# Side-chain preferences at the interface of a minibinder with a DUF7684 protein

The target is a DUF7684 domain-containing protein from Mucilaginibacter, with the sequence: MNEVITINNRKLYYQKYHQDMDWTKIIPTEKWVLVVSIDKKDNIVFKDIAYSAIDRDVHYVCCTGNYGEVLHDYIDEVIVAREVGAVEGHLPINDVVTTWHNDGLSDALWYALHCSGDAGDVLMLDVSEIQAGPDWEELIESWSQI

The starting design is a 66-residue helical minibinder: MSKLEELYEELEEYTEENPHFKEAVSPFLRLMRIVMKLGIESERIIKKAERYVEMGRLVKEALAKQ

Here is the predicted structure of the unmutated complex.
């Protein structure tokens, strides 16, 4: 896990997703926001991300990537299933806000860093086959276009 | 007018001002419409709607500072 930058007194962390890692250990605060860029269609991965985020009391989840909408819908389904008692599990103590960003990672990160209030630090979880991380300078510069 | 209807109108105003925000929160807008049409009272949905309205305000404030 790498701290990337501080914006709005919030730290942005980047983590490439690997199966069998406990990616939630890298969250440095009680309050946190998740940004997920997901290009992998894998139900085991969807479940791991959704359950871990909900179980750790995420405040916001901003989803993007080719399967971002699928993951977004799955997270909402898990929360509802737990709330109505259809599935046992931790009920989130926060009223989790989820968003879907068809316009891509730049849009999702902007929402997470500027539009989530006092919800804590931001973890970007990169679920893709591509090894290179984002061009952070280019992404931040693109925010002038929002 | 119910609390949920008040929150829906407030949220809808933010979404009319900003198509990107409307897209980002559209699944929740659909949920609110369903809940209101069915006449269901839900404290959880009201609290969730308050958070979405807060996000709408924060988006507007962030754009104004650019």
């Amino acid at each position: 896990m790498n701290e990337v930058i501080t914006i709005n007194n919030r730290k942005l962390y980047y983590q490439k997703y690997h199966q069998d890692m406990d990616w939630t250990k890298i969250i440095p605060t009680e309050k946190w926001v998740l940004v997920v860029s997901i290009d992998k269609k894998d139900n085991i991965v969807f479940k791991d991300i959704a359950y871990s985020a909900i179980d750790r009391d995420v405040h916001y989840v901003c989803c993007t990537g080719n399967y971002g909408e699928v993951l977004h819908d799955y997270i909402d389904e898990v929360i509802v299933a737990r709330e109505v008692g259809a599935v046992e599990g931790h009920l989130p103590i926060n009223d989790v806000v989820t968003t879907w960003h068809n316009d891509g990672l730049s849009d999702a990160l902007w929402y997470a860093l500027h539009c989530s209030g006092d919800a804590g630090d931001v973890l970007m979880l990169d679920v893709s086959e591509i090894q290179a991380g984002p061009d952070w300078e280019e992404l931040i510069e693109s925010w002038s276009q929002i | 007018m119910s609390k949920l209807e008040e929150l829906y109108e407030e949220l809808e105003e933010y979404t009319e001002e900003n198509p990107h925000f409307k897209e980002a929160v559209s699944p929740f807008l659909r949920l609110m419409r369903i809940v209101m049409k069915l006449g269901i009272e839900s404290e959880r949905i009201i609290k969730k709607a308050e958070r979405y309205v807060e996000m709408g305000r924060l988006v507007k404030e962030a754009l104004a500072k650019q």

The site centres on a target strand, V97–H101, and a helix bearing W110, Y111 and C115. Binder helix 2 meets target H72, T99, W100, D103 and Y111, while helix 3 runs from target E83 and D95 past Y60 to W110 and I146. All structures and binding outcomes here are predictions drawn from modelled complexes, not measurements.

Each candidate is made from, and compared with, the best design so far, called the reference. Edited positions always belong to the binder.

## Helix 3 and its neighbours on helix 2

E23→V + V25→Y + P27→Y + M55→I is predicted to be strongly deleterious. In the reference, binder M55 lies against target Y60, V97, T99 and Y111, and binder P27 against target H72. Branched isoleucine or the bulky tyrosines may fit poorly, but the candidate has no reliable pose to show which.

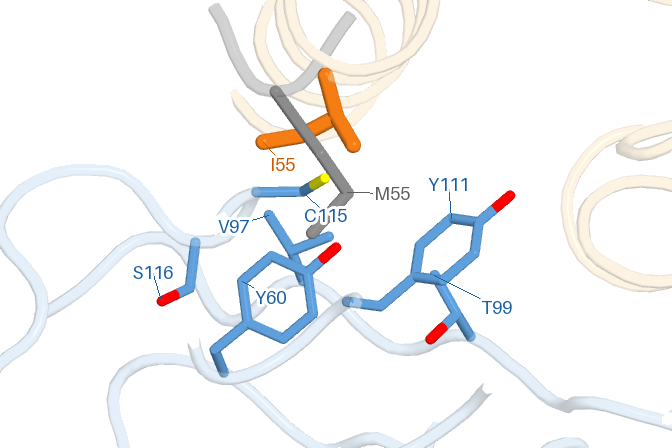
M55→I near target Y60, V97, T99 and Y111, with the old side chain gray, the new one orange and target residues blue. These views use one predicted model apiece and draw its polar contacts as dashes; the text follows the consensus of the predictions, so the two can differ.

With M55→Q alone, the modelled interaction gets much weaker. No dependable pose emerges. Glutamine is about as long as methionine, so the likely cost is placing a polar amide in a largely hydrophobic patch.

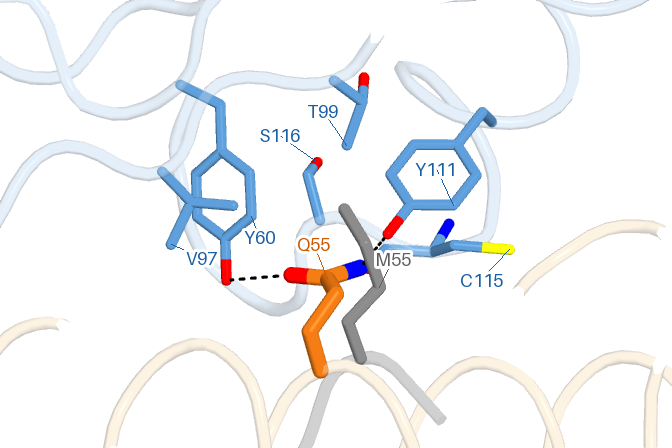
M55→Q among target Y60, V97, T99 and Y111.

H20→I + A24→N + R51→A + V59→M is predicted to be highly deleterious. Binder R51 hydrogen-bonds to the backbone of target H59 and D95, and binder H20 to target D103, which neither replacement side chain can do. The other edits enlarge residues that touch target Y111. The placement is uncertain, and no one edit can be blamed.

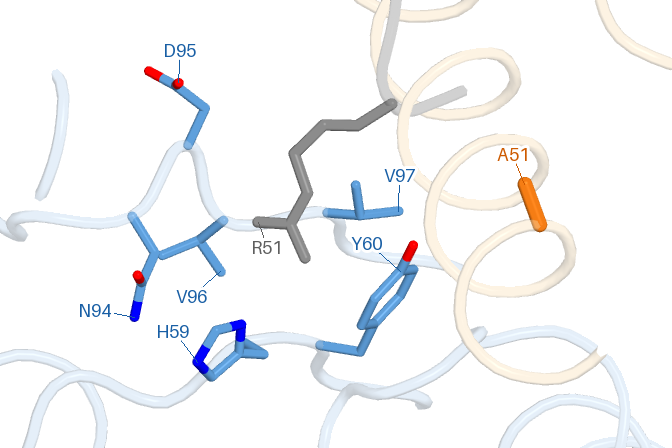
R51→A, laid onto the earlier design's pose, near target H59, Y60 and D95.

The modelled interaction also weakens greatly with R51→M + Y52→E + L58→F + V59→I. Methionine lacks arginine's hydrogen-bond donors, and glutamate replaces a ring that rests on target V97 and bonds to the T98 backbone. These are plausible costs, though the binder's position is unresolved.

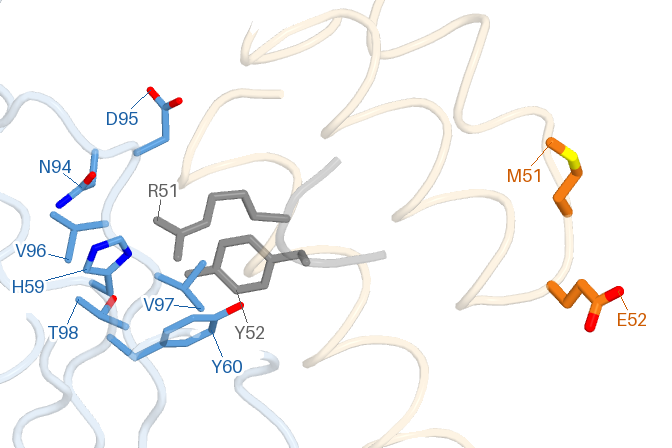
R51→M + Y52→E, laid onto the earlier design's pose, beside target H59, D95, V97 and T98.

L63→F is predicted to be deleterious. Binder L63 nestles against target W110 and I146, and the candidate yields no trustworthy pose. Since both residues are hydrophobic, shape probably matters here.

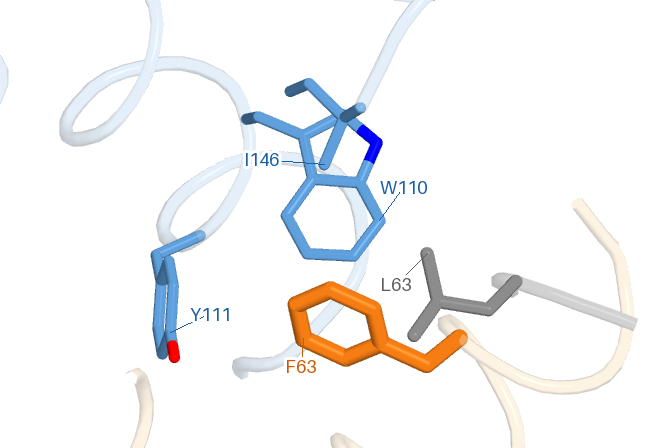
L63→F beside target W110, Y111 and I146.

L58→A is predicted to be neutral. Leucine touches target C115 and S116, whereas alanine reaches only C115; elsewhere, binder R30 gains a salt bridge to target D73. A large side chain appears unnecessary at 58, and the reference stays.

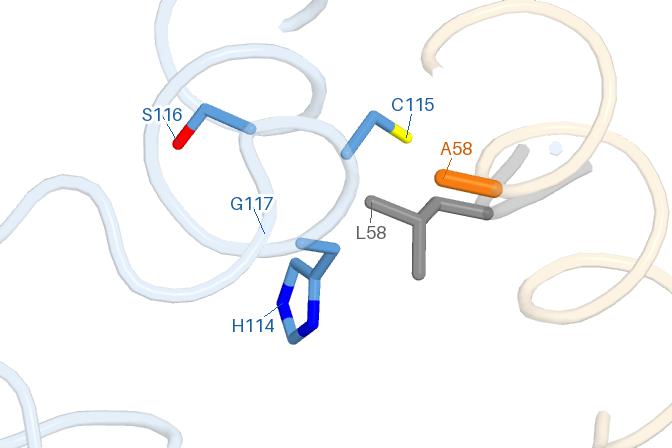
L58→A next to target C115 and S116.

## Around target W100 and D103

With E23→Q, the modelled interaction gets stronger. Both side chains lie against target W100, but glutamate also brings a negative charge close to target D103. The amide probably relieves that repulsion while preserving the packing. Although binder M55 loses contact with target V97, this candidate becomes the reference.

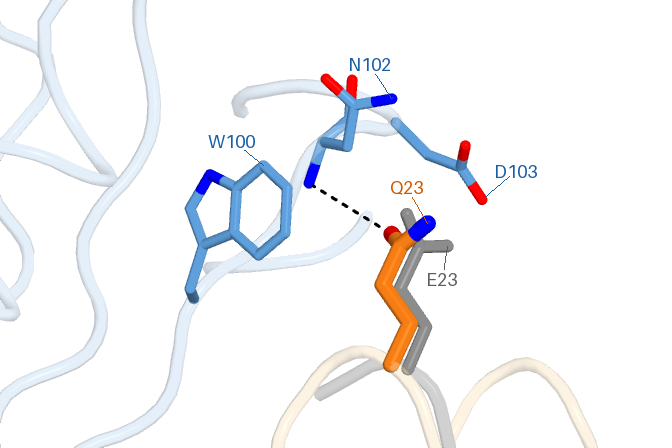
E23→Q near target W100, N102 and D103.

H20→Y + Q23→Y + A24→L + K48→W is predicted to be strongly deleterious. Binder W48 spreads over target D76, I79, V80 and D95, and binder L24 reaches target H101. However, binder Y20 loses the hydrogen bond to target D103, and Y23 scarcely meets target W100. Bonds from binder R51 to the target D95 backbone and from binder Y52 to target T98 also disappear, suggesting that the added bulk disturbs the fit.

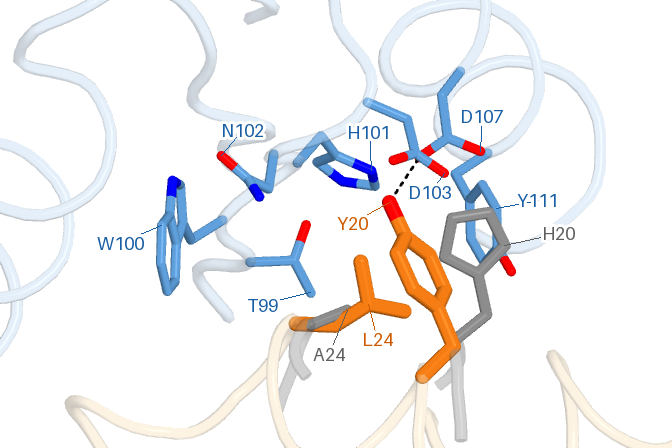
A24→L + H20→Y beside target T99, W100, H101, D103 and Y111.

## The polar margins of the site

S26→G + L31→F + K47→R + L58→N is predicted to be beneficial. Binder R47 forms a salt bridge with target D95, which lysine only leaned against. Binder N58 gives up contact with target S116 but hydrogen-bonds to the C115 backbone. Positions 26 and 31 have no lasting target contact. The new polar interactions may explain the gain, though neither is tested alone, and all four edits carry forward.

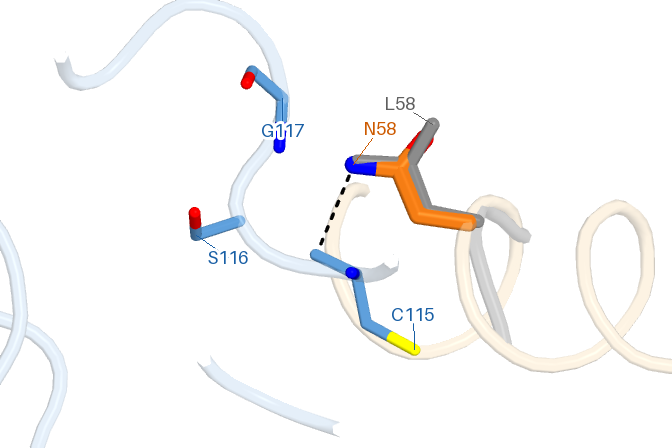
L58→N beside target C115, S116 and G117.

Under P27→A + R44→K + Y52→F + L63→F, the modelled interaction becomes far weaker. Binder F52 still covers target V97 but, lacking the hydroxyl, no longer bonds to T98. Binder A27 and K44 only graze target H72 and E83, respectively. Binder F63 keeps leucine's partners, while V59 loses target W110. Several losses may add up.

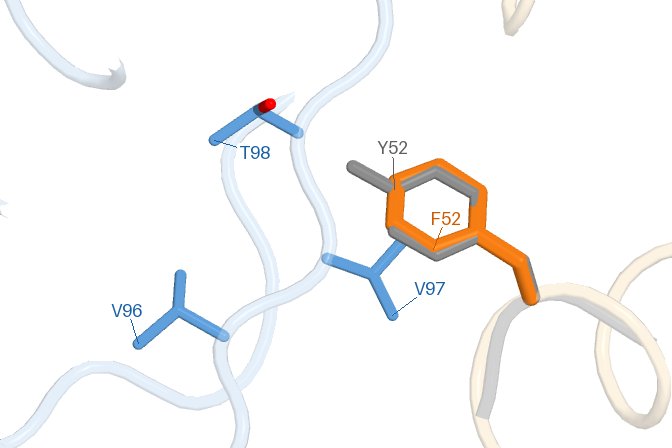
Y52→F near target V96, V97 and T98.

H20→S is predicted to be beneficial. Histidine contacts and hydrogen-bonds to target D103, whereas serine bonds to target Y111. A small polar residue may let this part of helix 2 settle more comfortably. The candidate is the new reference.

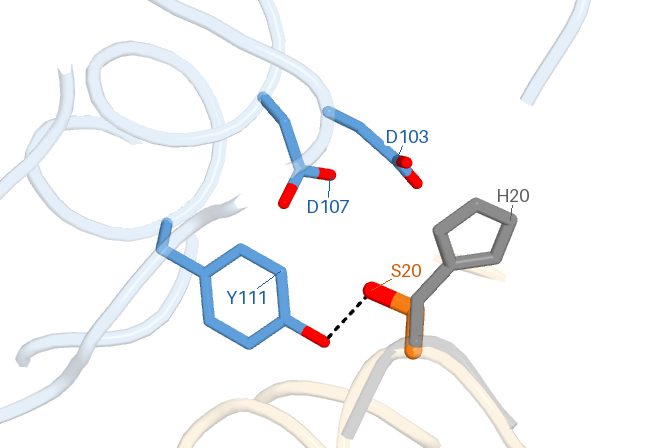
H20→S near target D103, D107 and Y111.

The modelled interaction weakens sharply with F21→Y + Q23→Y + R47→D + N58→M. Binder D47 replaces the salt bridge to target D95 with like charges in proximity, a probable penalty. Binder M58 touches target C115, S116 and G117 but forfeits the backbone hydrogen bond, and Y23 hardly reaches target W100. Added packing of binder Y21 on target Y111 does not compensate.

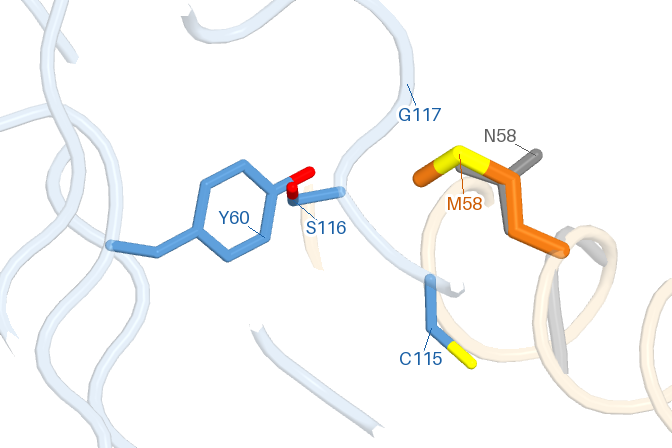
N58→M alongside target C115, S116 and G117.

## Both ends of helix 3 and the adjoining surface

F21→L + P27→L + E54→D + L63→V is predicted to be deleterious. Binder L21 and L27 maintain contact with target Y111 and H72, respectively, and D54 loses only a marginal contact with target Y60. The shorter V63 no longer reaches target I146, and binder Q66 loses its bond to that residue's backbone. This loosening may contribute, as may the lost salt bridge between binder R44 and target D95.

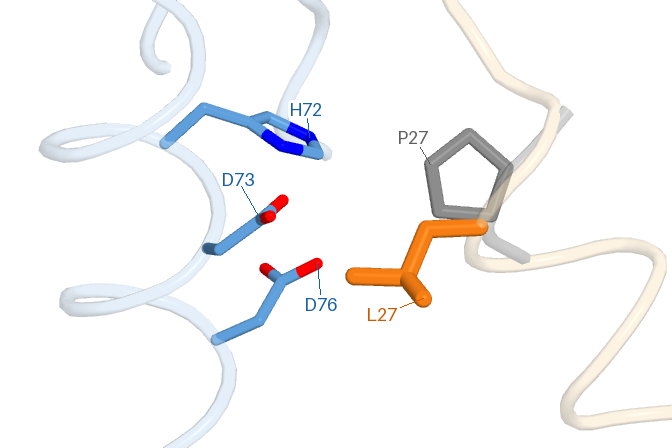
P27→L near target H72, D73 and D76.

For S20→Y + R44→K + R51→Y + N58→I, the prediction is strongly deleterious. The edits replace side chains that hydrogen-bond to target Y111 and to the backbone of H59, D95 and C115, along with an arginine paired with target E83 and D95. Without a credible pose, their separate effects are unknown.

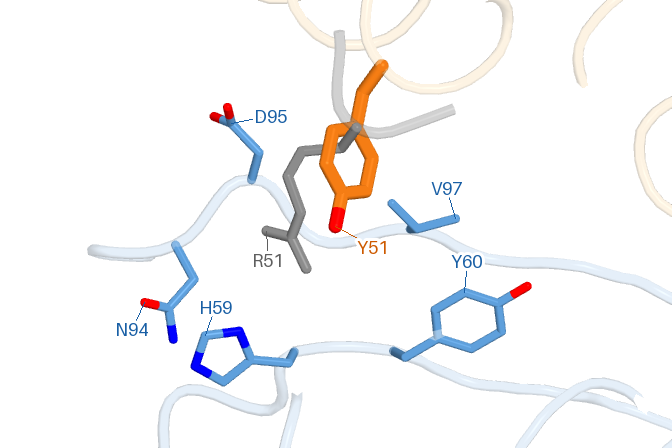
R51→Y, laid onto the earlier design's pose, near target H59, Y60 and D95.

L63→N makes the modelled interaction weaker. Asparagine still meets target W110 but not I146, and binder Q66 again loses its bond to the I146 backbone. Taken with the phenylalanine result, this suggests that position 63 needs both leucine's hydrophobicity and its shape.

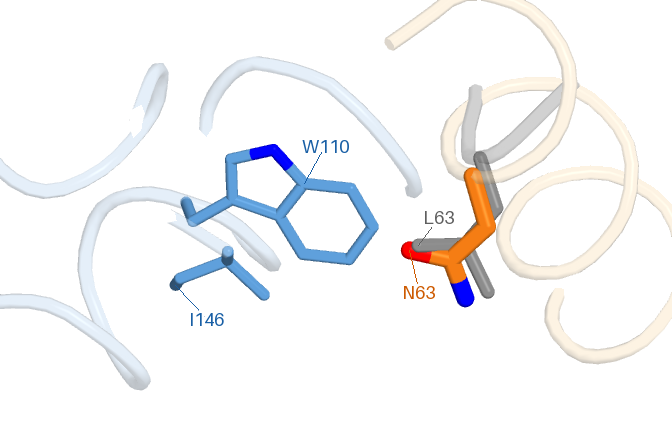
L63→N beside target W110 and I146.

## The central strand and target Y111

A24→M is predicted to be severely deleterious. Alanine touches target T99 and forms a backbone-to-backbone hydrogen bond with W100. Methionine adds contacts with target H101 and Y111, but that bond is lost, as are the bonds from binder S20 and F21 to Y111. A large side chain probably crowds the close approach of helix 2, consistent with the asparagine and leucine candidates.

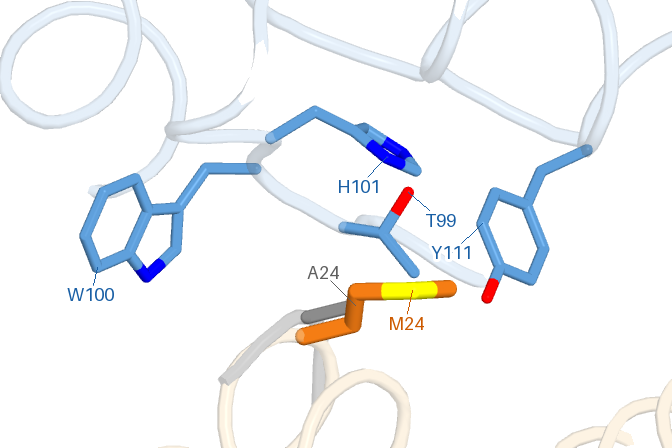
A24→M among target T99, W100, H101 and Y111.

With F28→M + M36→I + K37→E + M55→L, the modelled interaction gets stronger. Only position 55 steadily contacts the target: leucine keeps Y60 and C115 but releases T99 and Y111. Binder A24 now touches target Y111, while binder S20 loses its bond to it and binder R44 its salt bridge to target D95. These contacts do not clearly explain the gain, which might arise from packing within the binder. All four edits enter the reference.

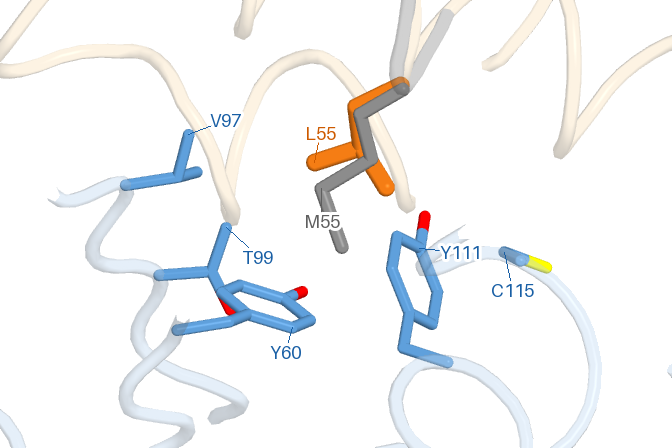
M55→L near target Y60, T99, Y111 and C115.

## Target W110 and its surroundings

Q66→E is predicted to be deleterious. Binder Q66 hydrogen-bonds to target W110 and the I146 backbone, whereas glutamate merely brushes target W143 and I146. Losing the amide's ability to donate a hydrogen bond, and gaining a charge, probably undoes this attachment.

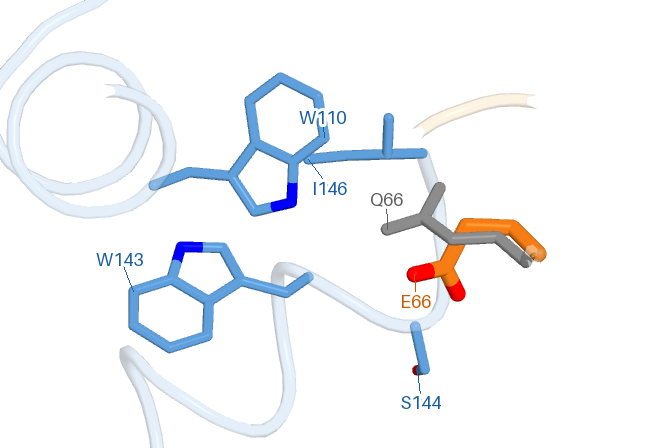
Q66→E near target W110, W143 and I146.

Q23→F + R44→Y + A62→L + L63→M leaves the modelled interaction much weaker. Binder A62 and L63 both rest on target W110, which may not accommodate their replacements. Aromatic rings also supplant polar side chains beside target W100 and E83. No pose is convincing, so the cause remains open.

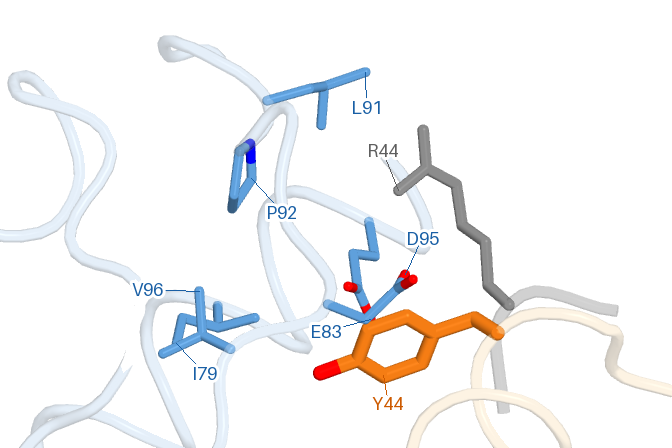
R44→Y, laid onto the earlier design's pose, near target I79, E83 and D95.

## What the target asks of a binder

The best design combines H20→S + E23→Q + S26→G + F28→M + L31→F + M36→I + K37→E + K47→R + M55→L + L58→N. It is predicted to bind far better than the start, with a confidently modelled interface.

Its sequence is: MSKLEELYEELEEYTEENPSFKQAVGPMLRFMRIVIELGIESERIIRKAERYVELGRNVKEALAKQ

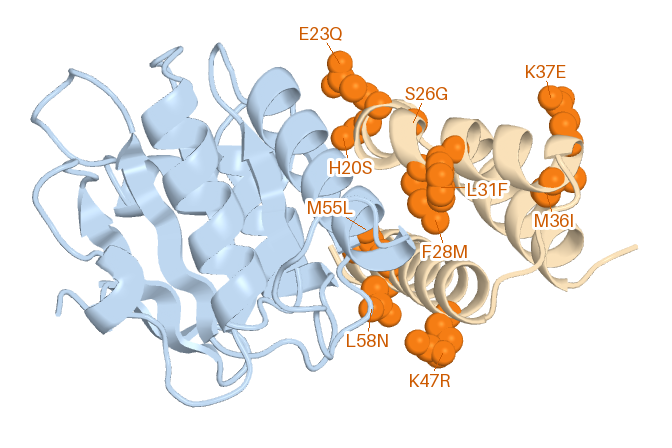
The final complex, with the target pale blue, the binder pale orange and side chains that differ from the start as orange spheres.

On binder helix 2, the predictions favor a small polar residue at 20, an uncharged glutamine at 23 against target W100, and alanine at 24, whose backbone bonds to W100. On helix 3, they favor a hydrophobic residue at 55, leucine or methionine, against target Y60 and C115. Leucine is preferred at 63, beside target W110 and I146, with glutamine at 66 hydrogen-bonding to both.

Support for other positions comes mainly from combined edits. It favors binder R47 and R51 toward target D95, Y52 bonding to target T98, N58 bonding to the target C115 backbone, and compact V59 and A62 against target W110.

The predictions argue against acidic side chains near target D95 or D103 or at binder position 66, polar amides at 55 or 63, an aromatic ring at 63, and bulk at 24. Extra contact surface is a poor guide when it comes at the expense of existing hydrogen bonds.